The surface this binder covers is a patch of strands and neighbouring loops, where aromatic and other nonpolar side chains lie among lysines and an arginine. It belongs to a PARP catalytic domain-containing protein from Clupeocephala, and the sequence shown may be a single domain of it.

Target: LSGNNFSVFGNYDKTYVMYHGTTSSSAQSILKSGFKQSSGGMLGRGVYLSRDLEKASRYPIDLDEHLRVVIKVKVRVGKVKAIDCQNHPLQKTWHDKGYDTAWVPPNCGMVKSGLEENCVWDPERIKIIDTIKPKPFSSPAT

The binder is a helical miniprotein of 65 residues, which meets this surface mainly through its third helix and partly through its first.

Starting design: MITVDDIVNVIEMLLKKGVITPEDALALLEYFRKNGSKNGFSKDDIDYLEYTYYMLKDEIEEEKQ

Modelled complex:
């Protein structure tokens, strides 16, 4: 019951496993050349990553499942800024204020699904661990 | 003065020694997050507590499966 070593503790580098859903062709490019910042998005420029494999598995939307790839990564998040409402003063300027990762907490009203999201400014903080198949989308579970 | 890192380190020690449960650790993180401004924690400290809370919660859920 107790005495377990949880990776969240003793994590001096603050490194976490996250997921990125993409196309097979984009995954190929990422594997060869590394991640690149998106040109935009809800949190501005950066690499968008989720702790939730199911969420990552849904992207890109409207693509056949066999064309989707999920990239499993380790991310050294650095200084995190929680962006917990629309029109947050730092929603797109968090990096200019010295933060390394912007985080949308779960169920804060910014993401319709209620799932969390991370936007990491510097692609060099992201180390690719594996590529995996997305979780099948068949029937809802709780 | 007690820092947010001191709190997280104490929670880790108590959990590792079996003094508290993982669910107790979540409750303590939530308590300090909710009461952080009264204890002089910065917004950055509070964000760190919240991030730590959700990361621990995810690990606990993974262990139950």
């Amino acid at each position: 019951l107790s005495g377990n070593n949880f990776s969240v503790f003793g994590n001096y580098d603050k490194t976490y496993v996250m997921y990125h859903g993409t196309t097979s062709s984009s995954a190929q490019s990422i594997l060869k050349s590394g991640f690149k910042q998106s040109s935009g998005g809800m949190l501005g420029r950066g690499v968008y990553l989720s702790r939730d494999l199911e969420k990552a598995s849904r992207y890109p939307i409207d693509l056949d499942e066999h064309l989707r790839v999920v990239i499993k990564v380790k991310v050294r998040v650095g200084k995190v800024k929680a962006i917990d409402c629309q029109n947050h003063p730092l929603q797109k300027t968090w990096h200019d204020k010295g933060y390394d990762t912007a985080w949308v907490p779960p169920n804060c009203g910014m993401v319709k699904s209620g799932l969390e999201e991370n936007c990491v400014w510097d692609p060099e903080r992201i180390k690719i661990i594996d590529t995996i198949k997305p979780k099948p989308f068949s029937s809802p579970a709780t | 003065m007690i820092t947010v890192d001191d709190i997280v380190n104490v929670i880790e020690m108590l959990l590792k020694k079996g003094v508290i449960t993982p669910e107790d650790a979540l409750a303590l993180l939530e308590y300090f997050r909710k009461n952080g401004s009264k204890n002089g924690f910065s917004k950055d400290d509070i964000d760190y507590l919240e991030y730590t809370y959700y990361m621990l919660k995810d690990e606990i859920e993974e262990e139950k499966q």

All structures and changes in binding here are predictions, not measurements. Each variant is made from the parent, the best design so far, and compared with it; only an improvement replaces the parent.

Does L15I/E63D improve binding, or is it a liability?

Prediction: Neither; it's neutral. In the binder's first helix, Leu15 rests against the target's Phe6 and Phe9, whereas isoleucine only grazes Phe9. In the third helix, Glu63 brushes the target's Phe6, and the shorter aspartate makes no lasting contact. These losses appear tolerable, but the starting design remains the parent.

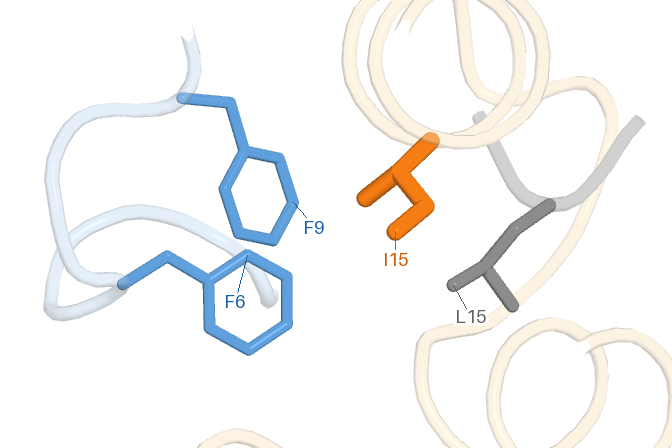
L15I beside the target's Phe6 and Phe9, with the old side chain gray, the new one orange and target residues blue. These views use one predicted model apiece and draw its polar contacts as dashes; the description keeps to bonds found in a majority of the models.

Does E63V help or harm binding?

Prediction: Neither, really. Valine, like the glutamate it replaces, only skims the target's Phe6. So marginal a contact probably makes the choice between charged and nonpolar unimportant, and the substitution is not kept.

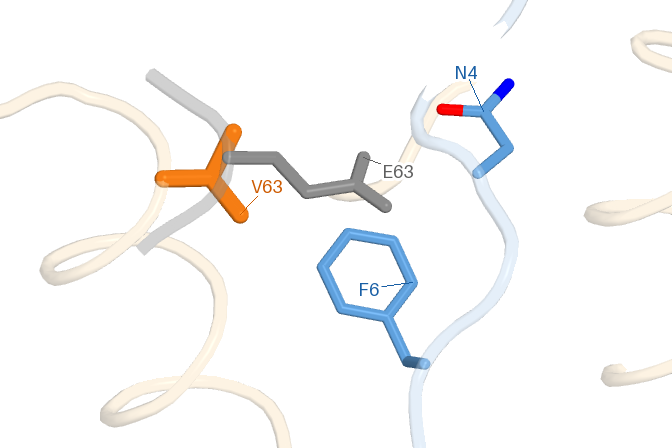
E63V with the target's Asn4 and Phe6.

Does D44Y strengthen the binder's hold on the target?

Prediction: No, binding gets weaker. Asp44, in the binder's third helix, lies against the target's Lys79 and Tyr99, forming a salt bridge with the first and a hydrogen bond with the second. Tyrosine still touches Lys79 and finds a hydrogen bond to the target's Lys14, but that apparently cannot repay the loss of both original polar links. Asp44 stays.

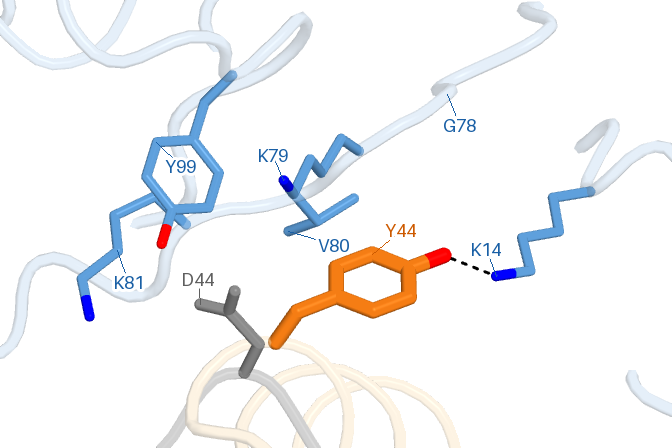
D44Y among target residues including Lys14, Lys79 and Tyr99.

Is Y51L an improvement or a liability for binding?

Prediction: It's a serious liability. The binder's Tyr51 reaches from the third helix to the target's Tyr16, Val77, Val80 and Trp103, and hydrogen-bonds to its Asn118. With leucine, the binder cannot be placed reliably, so no new contacts can be described. A smaller side chain with neither ring nor hydroxyl probably fits this site poorly.

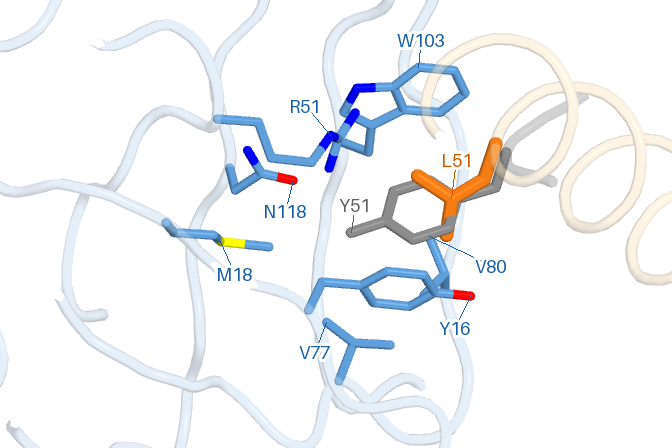
Y51L among target residues including Tyr16, Val80, Trp103 and Asn118.

Put plainly, does M55Q help or harm binding?

Prediction: It helps. Met55, in the binder's third helix, contacts the target's Val8, Tyr16 and Arg51. Glutamine keeps those neighbours and adds hydrogen bonds to the target's Ser7 and Arg51, suggesting that an amide of similar reach better suits this partly polar spot. Nearby, the binder's Tyr51 gains a backbone hydrogen bond to that arginine and its Thr52 meets the target's Val8, though some contacts elsewhere lapse. This variant becomes the parent.

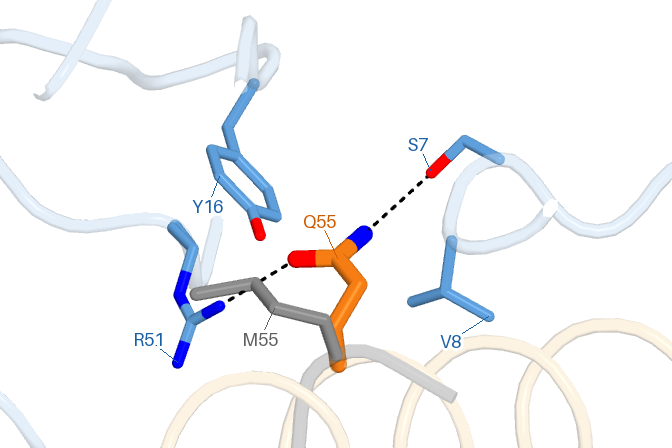
M55Q with the target's Ser7, Val8, Tyr16 and Arg51.

Does T52S make the binder hold on more tightly?

Prediction: No, its hold weakens. The binder's Thr52 sits against the target's Val8, while serine makes only glancing contact with that residue and its surroundings. The missing methyl group probably matters for the fit. The binder's Asp58 also ends up near the target's Asp52, where like charges may repel. Thr52 is retained.

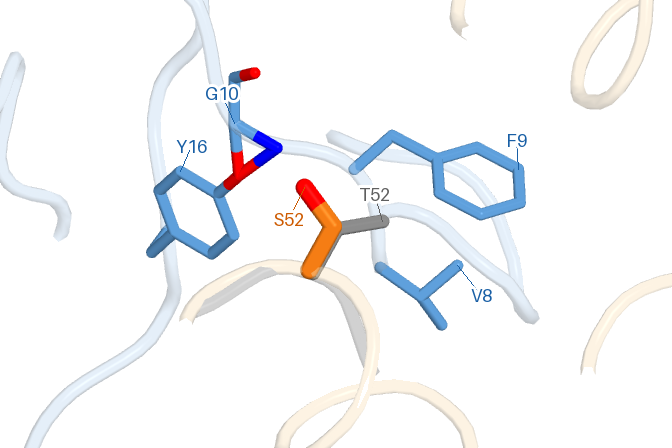
T52S with the target's Val8, Phe9, Gly10 and Tyr16.

Does Y48E improve binding, or is it a liability?

Prediction: It improves binding. Tyr48, in the binder's third helix, simply leans on the target's Lys14, whereas glutamate forms a salt bridge with it. The binder's Asp5 now pairs with the same lysine, so negative charge seems to suit this spot better than an aromatic ring. Farther off, the binder's Glu63 gains a hydrogen bond to the target's Ser2. Y48E joins M55Q in the parent.

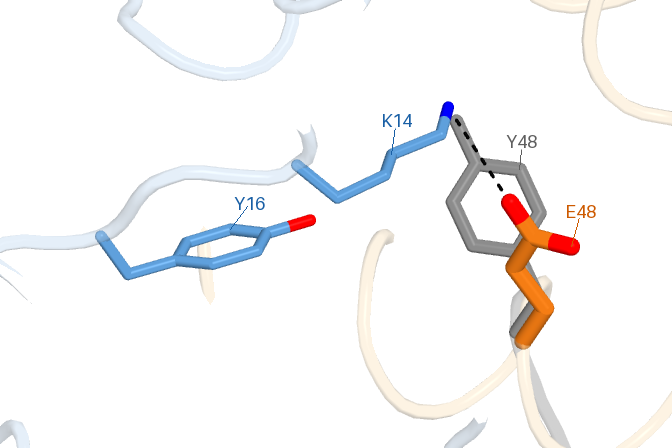
Y48E beside the target's Lys14 and Tyr16.

Is E63A helpful or harmful to binding?

Prediction: Neither, really. In this parent, Glu63 touches the target's Ser2 and Phe6 and hydrogen-bonds to the serine. Alanine gives all of that up, which suggests that these contacts near the binder's end contribute little. The parent is unchanged.

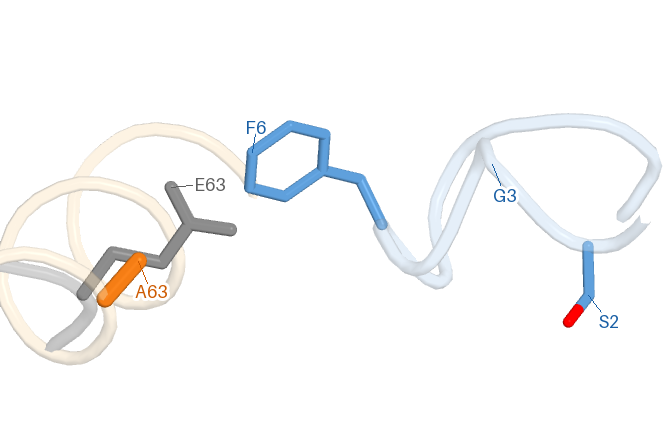
E63A with the target's Ser2, Gly3 and Phe6.

Does Y51F strengthen how the binder holds onto the target?

Prediction: No, binding gets much weaker. Phenylalanine preserves the contacts with the target's Tyr16, Arg51, Val77, Val80 and Trp103. However, the hydrogen bond to the target's Asn118 disappears, as does the backbone one to Arg51. Since only the hydroxyl has been removed, this site appears to need a polar anchor as well as a ring. The binder keeps Tyr51.

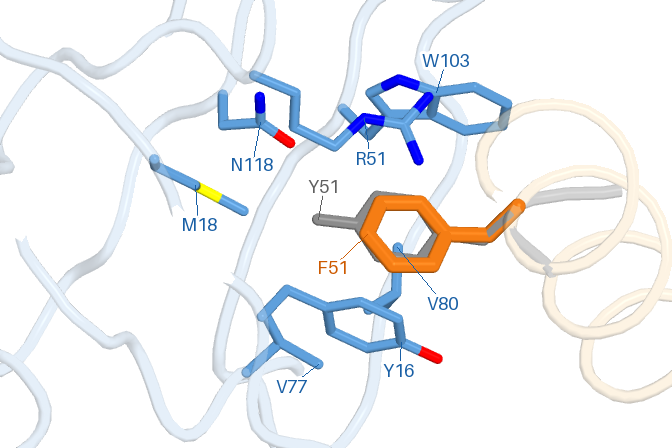
Y51F among target residues including Tyr16, Arg51, Trp103 and Asn118.

Is E12Q a gain for binding, or a liability?

Prediction: Neither; it's neutral. Glutamate and glutamine at this position in the binder's first helix both lie against the target's Phe9, so the charge seems dispensable. The binder's Asn9 gains a hydrogen bond to the target's Tyr12, while its Glu63 loses the one to Ser2. The substitution is not carried forward.

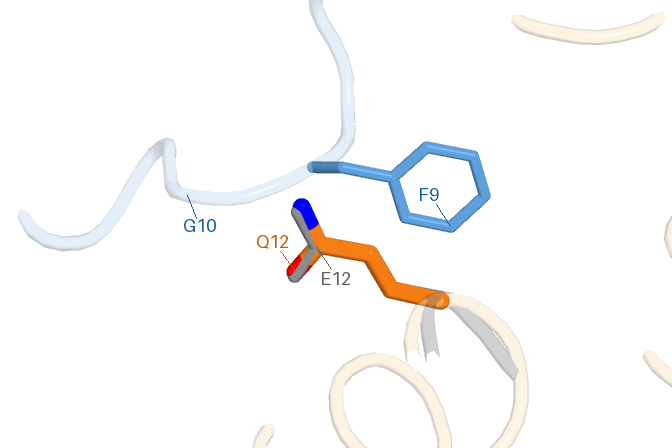
E12Q beside the target's Phe9 and Gly10.

Does L56K help binding or harm it?

Prediction: It harms it badly. Leu56, in the binder's third helix, nestles against the target's Phe6 and Val8. Lysine finds no stable partner, the binder shifts, and its Val8, Ile11 and Glu12 all lose touch with the target's Phe9. A charged group is probably unwelcome against this nonpolar loop, and Leu56 stays.

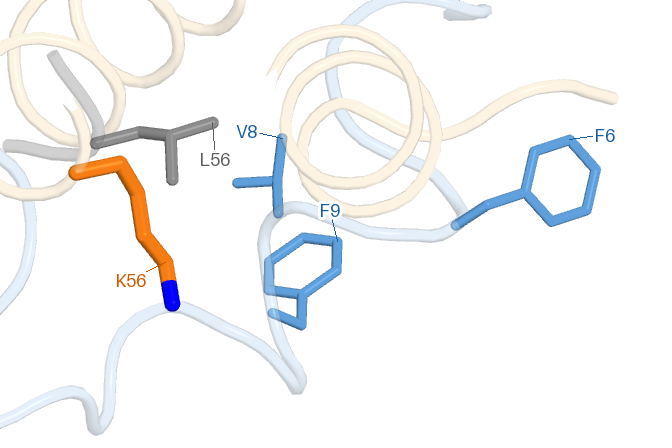
L56K with the target's Phe6, Val8 and Phe9.

Does D44S/E63L tighten the binder's grip?

Prediction: No, binding becomes far weaker. The substitutions remove the carboxylates that link the binder's Asp44 to the target's Lys79 and Tyr99, and its Glu63 to the target's Ser2. No trustworthy arrangement of the complex emerges, so the new contacts are unknown. Earlier tolerance at position 63 makes D44S the likelier cause, but this variant cannot separate the two. Neither is kept.

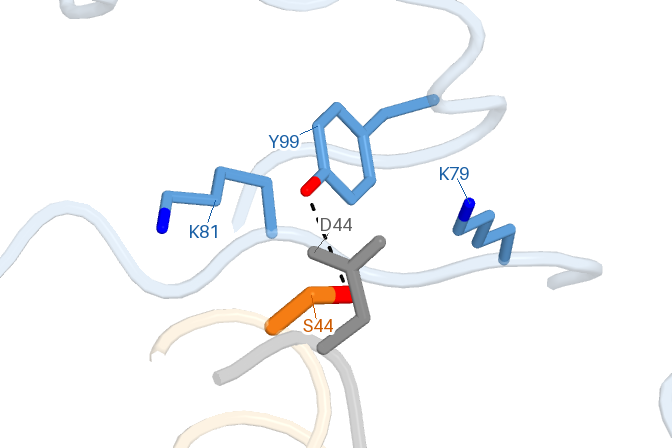
D44S with the target's Lys79, Lys81 and Tyr99.

Does L56Q improve binding, or is it a liability?

Prediction: It's a major liability. Glutamine fails to keep leucine's contacts with the target's Phe6 and Val8. The binder again moves, and first-helix contacts with the target's Phe9 are lost. Because glutamine is uncharged, the problem it shares with lysine is probably polarity where a hydrophobic side chain is needed.

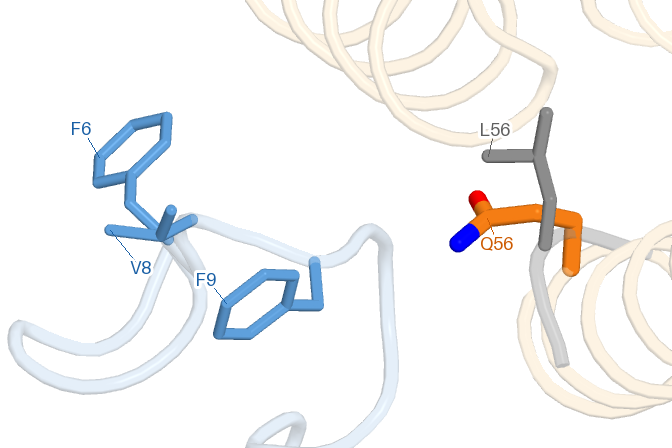
L56Q with the target's Phe6, Val8 and Phe9.

In plain terms, does D5Q/K43Y help or harm binding?

Prediction: It harms it. Asp5, in the binder's first helix, forms a salt bridge with the target's Lys14, whereas glutamine merely brushes the target's Asn11. The binder's Lys43 hardly reaches the target's Lys81, and tyrosine there has no consistent contact. The lost salt bridge is a plausible explanation, though neither substitution is tested alone. The parent stands.

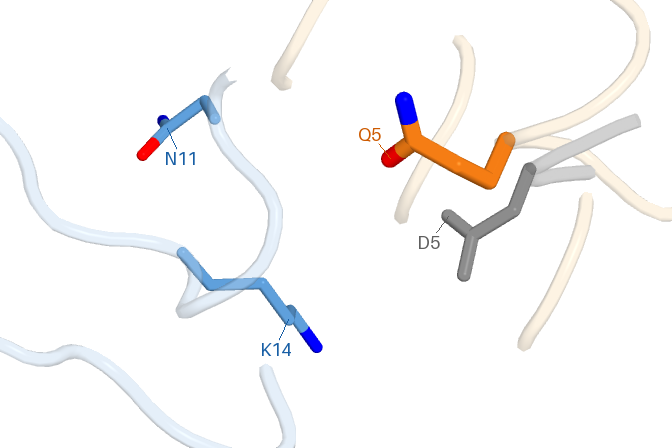
D5Q beside the target's Asn11 and Lys14.

Does L15F/E50W strengthen the binder's hold on the target?

Prediction: Yes, it strengthens binding. The parent's Leu15 contacts only the target's Phe9, while phenylalanine spans both Phe6 and Phe9. In the third helix, Glu50 touches the target's Trp103, and tryptophan extends that contact to its Ala82, Asp84 and Pro105. The binder's Asn9 also gains a hydrogen bond to the target's Tyr12. The larger rings probably help by covering more surface, but the credit cannot be divided. Both enter the parent.

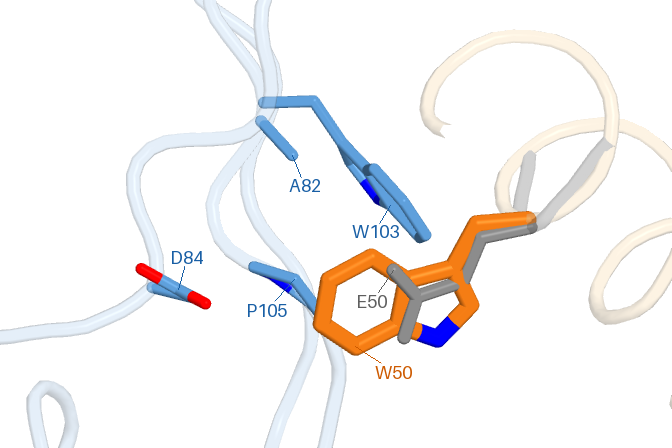
E50W with the target's Ala82, Asp84, Trp103 and Pro105.

Is D58K an asset to binding, or a liability?

Prediction: Neither; it's neutral. Asp58, in the parent's third helix, has no persistent contact with the target. Lysine lies along the target's Arg51 and forms a salt bridge with its Asp52, while the binder's Glu62 pairs with Arg51. Meanwhile, the binder's Asn9 lets go of the target's Tyr12, and its Tyr51 loses the backbone hydrogen bond. Gains and losses may cancel, and Asp58 remains.

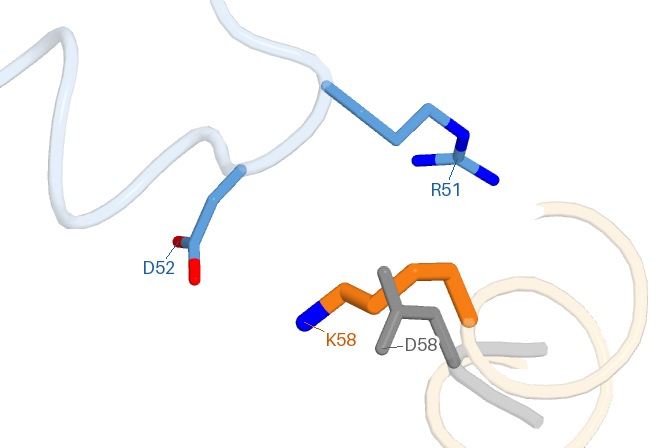
D58K beside the target's Arg51 and Asp52.

Does I11V give the binder a firmer hold?

Prediction: No, binding stays roughly where it was. Ile11, in the binder's first helix, touches the target's Phe9, and valine does too despite being one carbon smaller. Either branched side chain seems adequate, so the parent is retained.

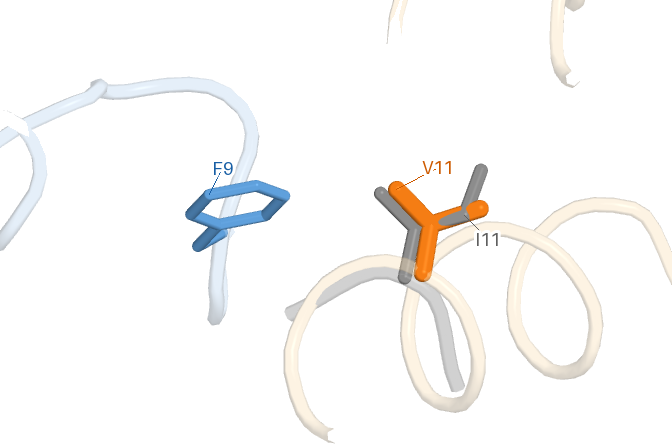
I11V beside the target's Phe9.

The best design overall carries L15F/Y48E/E50W/M55Q. It is predicted to bind far better than the starting design, and its interface is modelled with confidence.

Final design: MITVDDIVNVIEMLFKKGVITPEDALALLEYFRKNGSKNGFSKDDIDELWYTYYQLKDEIEEEKQ

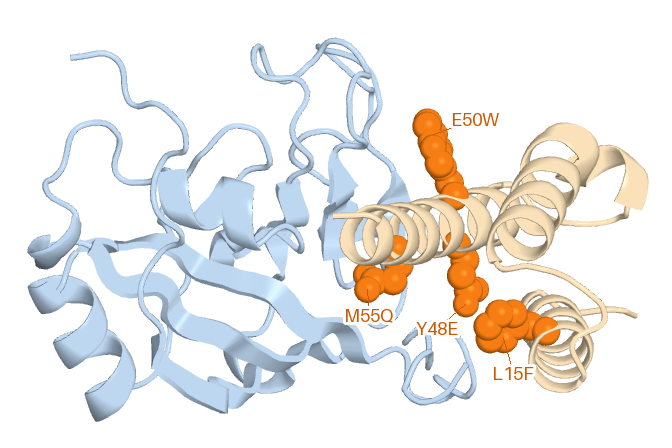
The whole final complex, with the target pale blue, the binder pale orange and the side chains of L15F/Y48E/E50W/M55Q as orange spheres.

What does this target want from a binder?

The predictions favor a third helix anchored by Tyr51 and Leu56. The tyrosine offers a ring to the target's nonpolar side chains and a hydroxyl to its Asn118, while the leucine covers the target's Phe6 and Val8 and seems to keep the first helix against Phe9.

Around those anchors, they favor acidic binder residues facing target lysines: Asp44 for Lys79, and Glu48 and probably Asp5 for Lys14. Binder position 55 benefits from glutamine's hydrogen bonds, and position 52 prefers threonine to serine. The binder's aromatic Phe15 and Trp50 are favored as a pair. Positions 11, 12, 58 and 63 tolerate the single substitutions tried, and extra contacts do not always bring a predicted gain.

The changes to avoid in the binder, by these predictions, are removing the hydroxyl or ring of Tyr51, putting a polar or charged side chain at position 56, and giving up the carboxylates that meet the target's Lys79 and Lys14.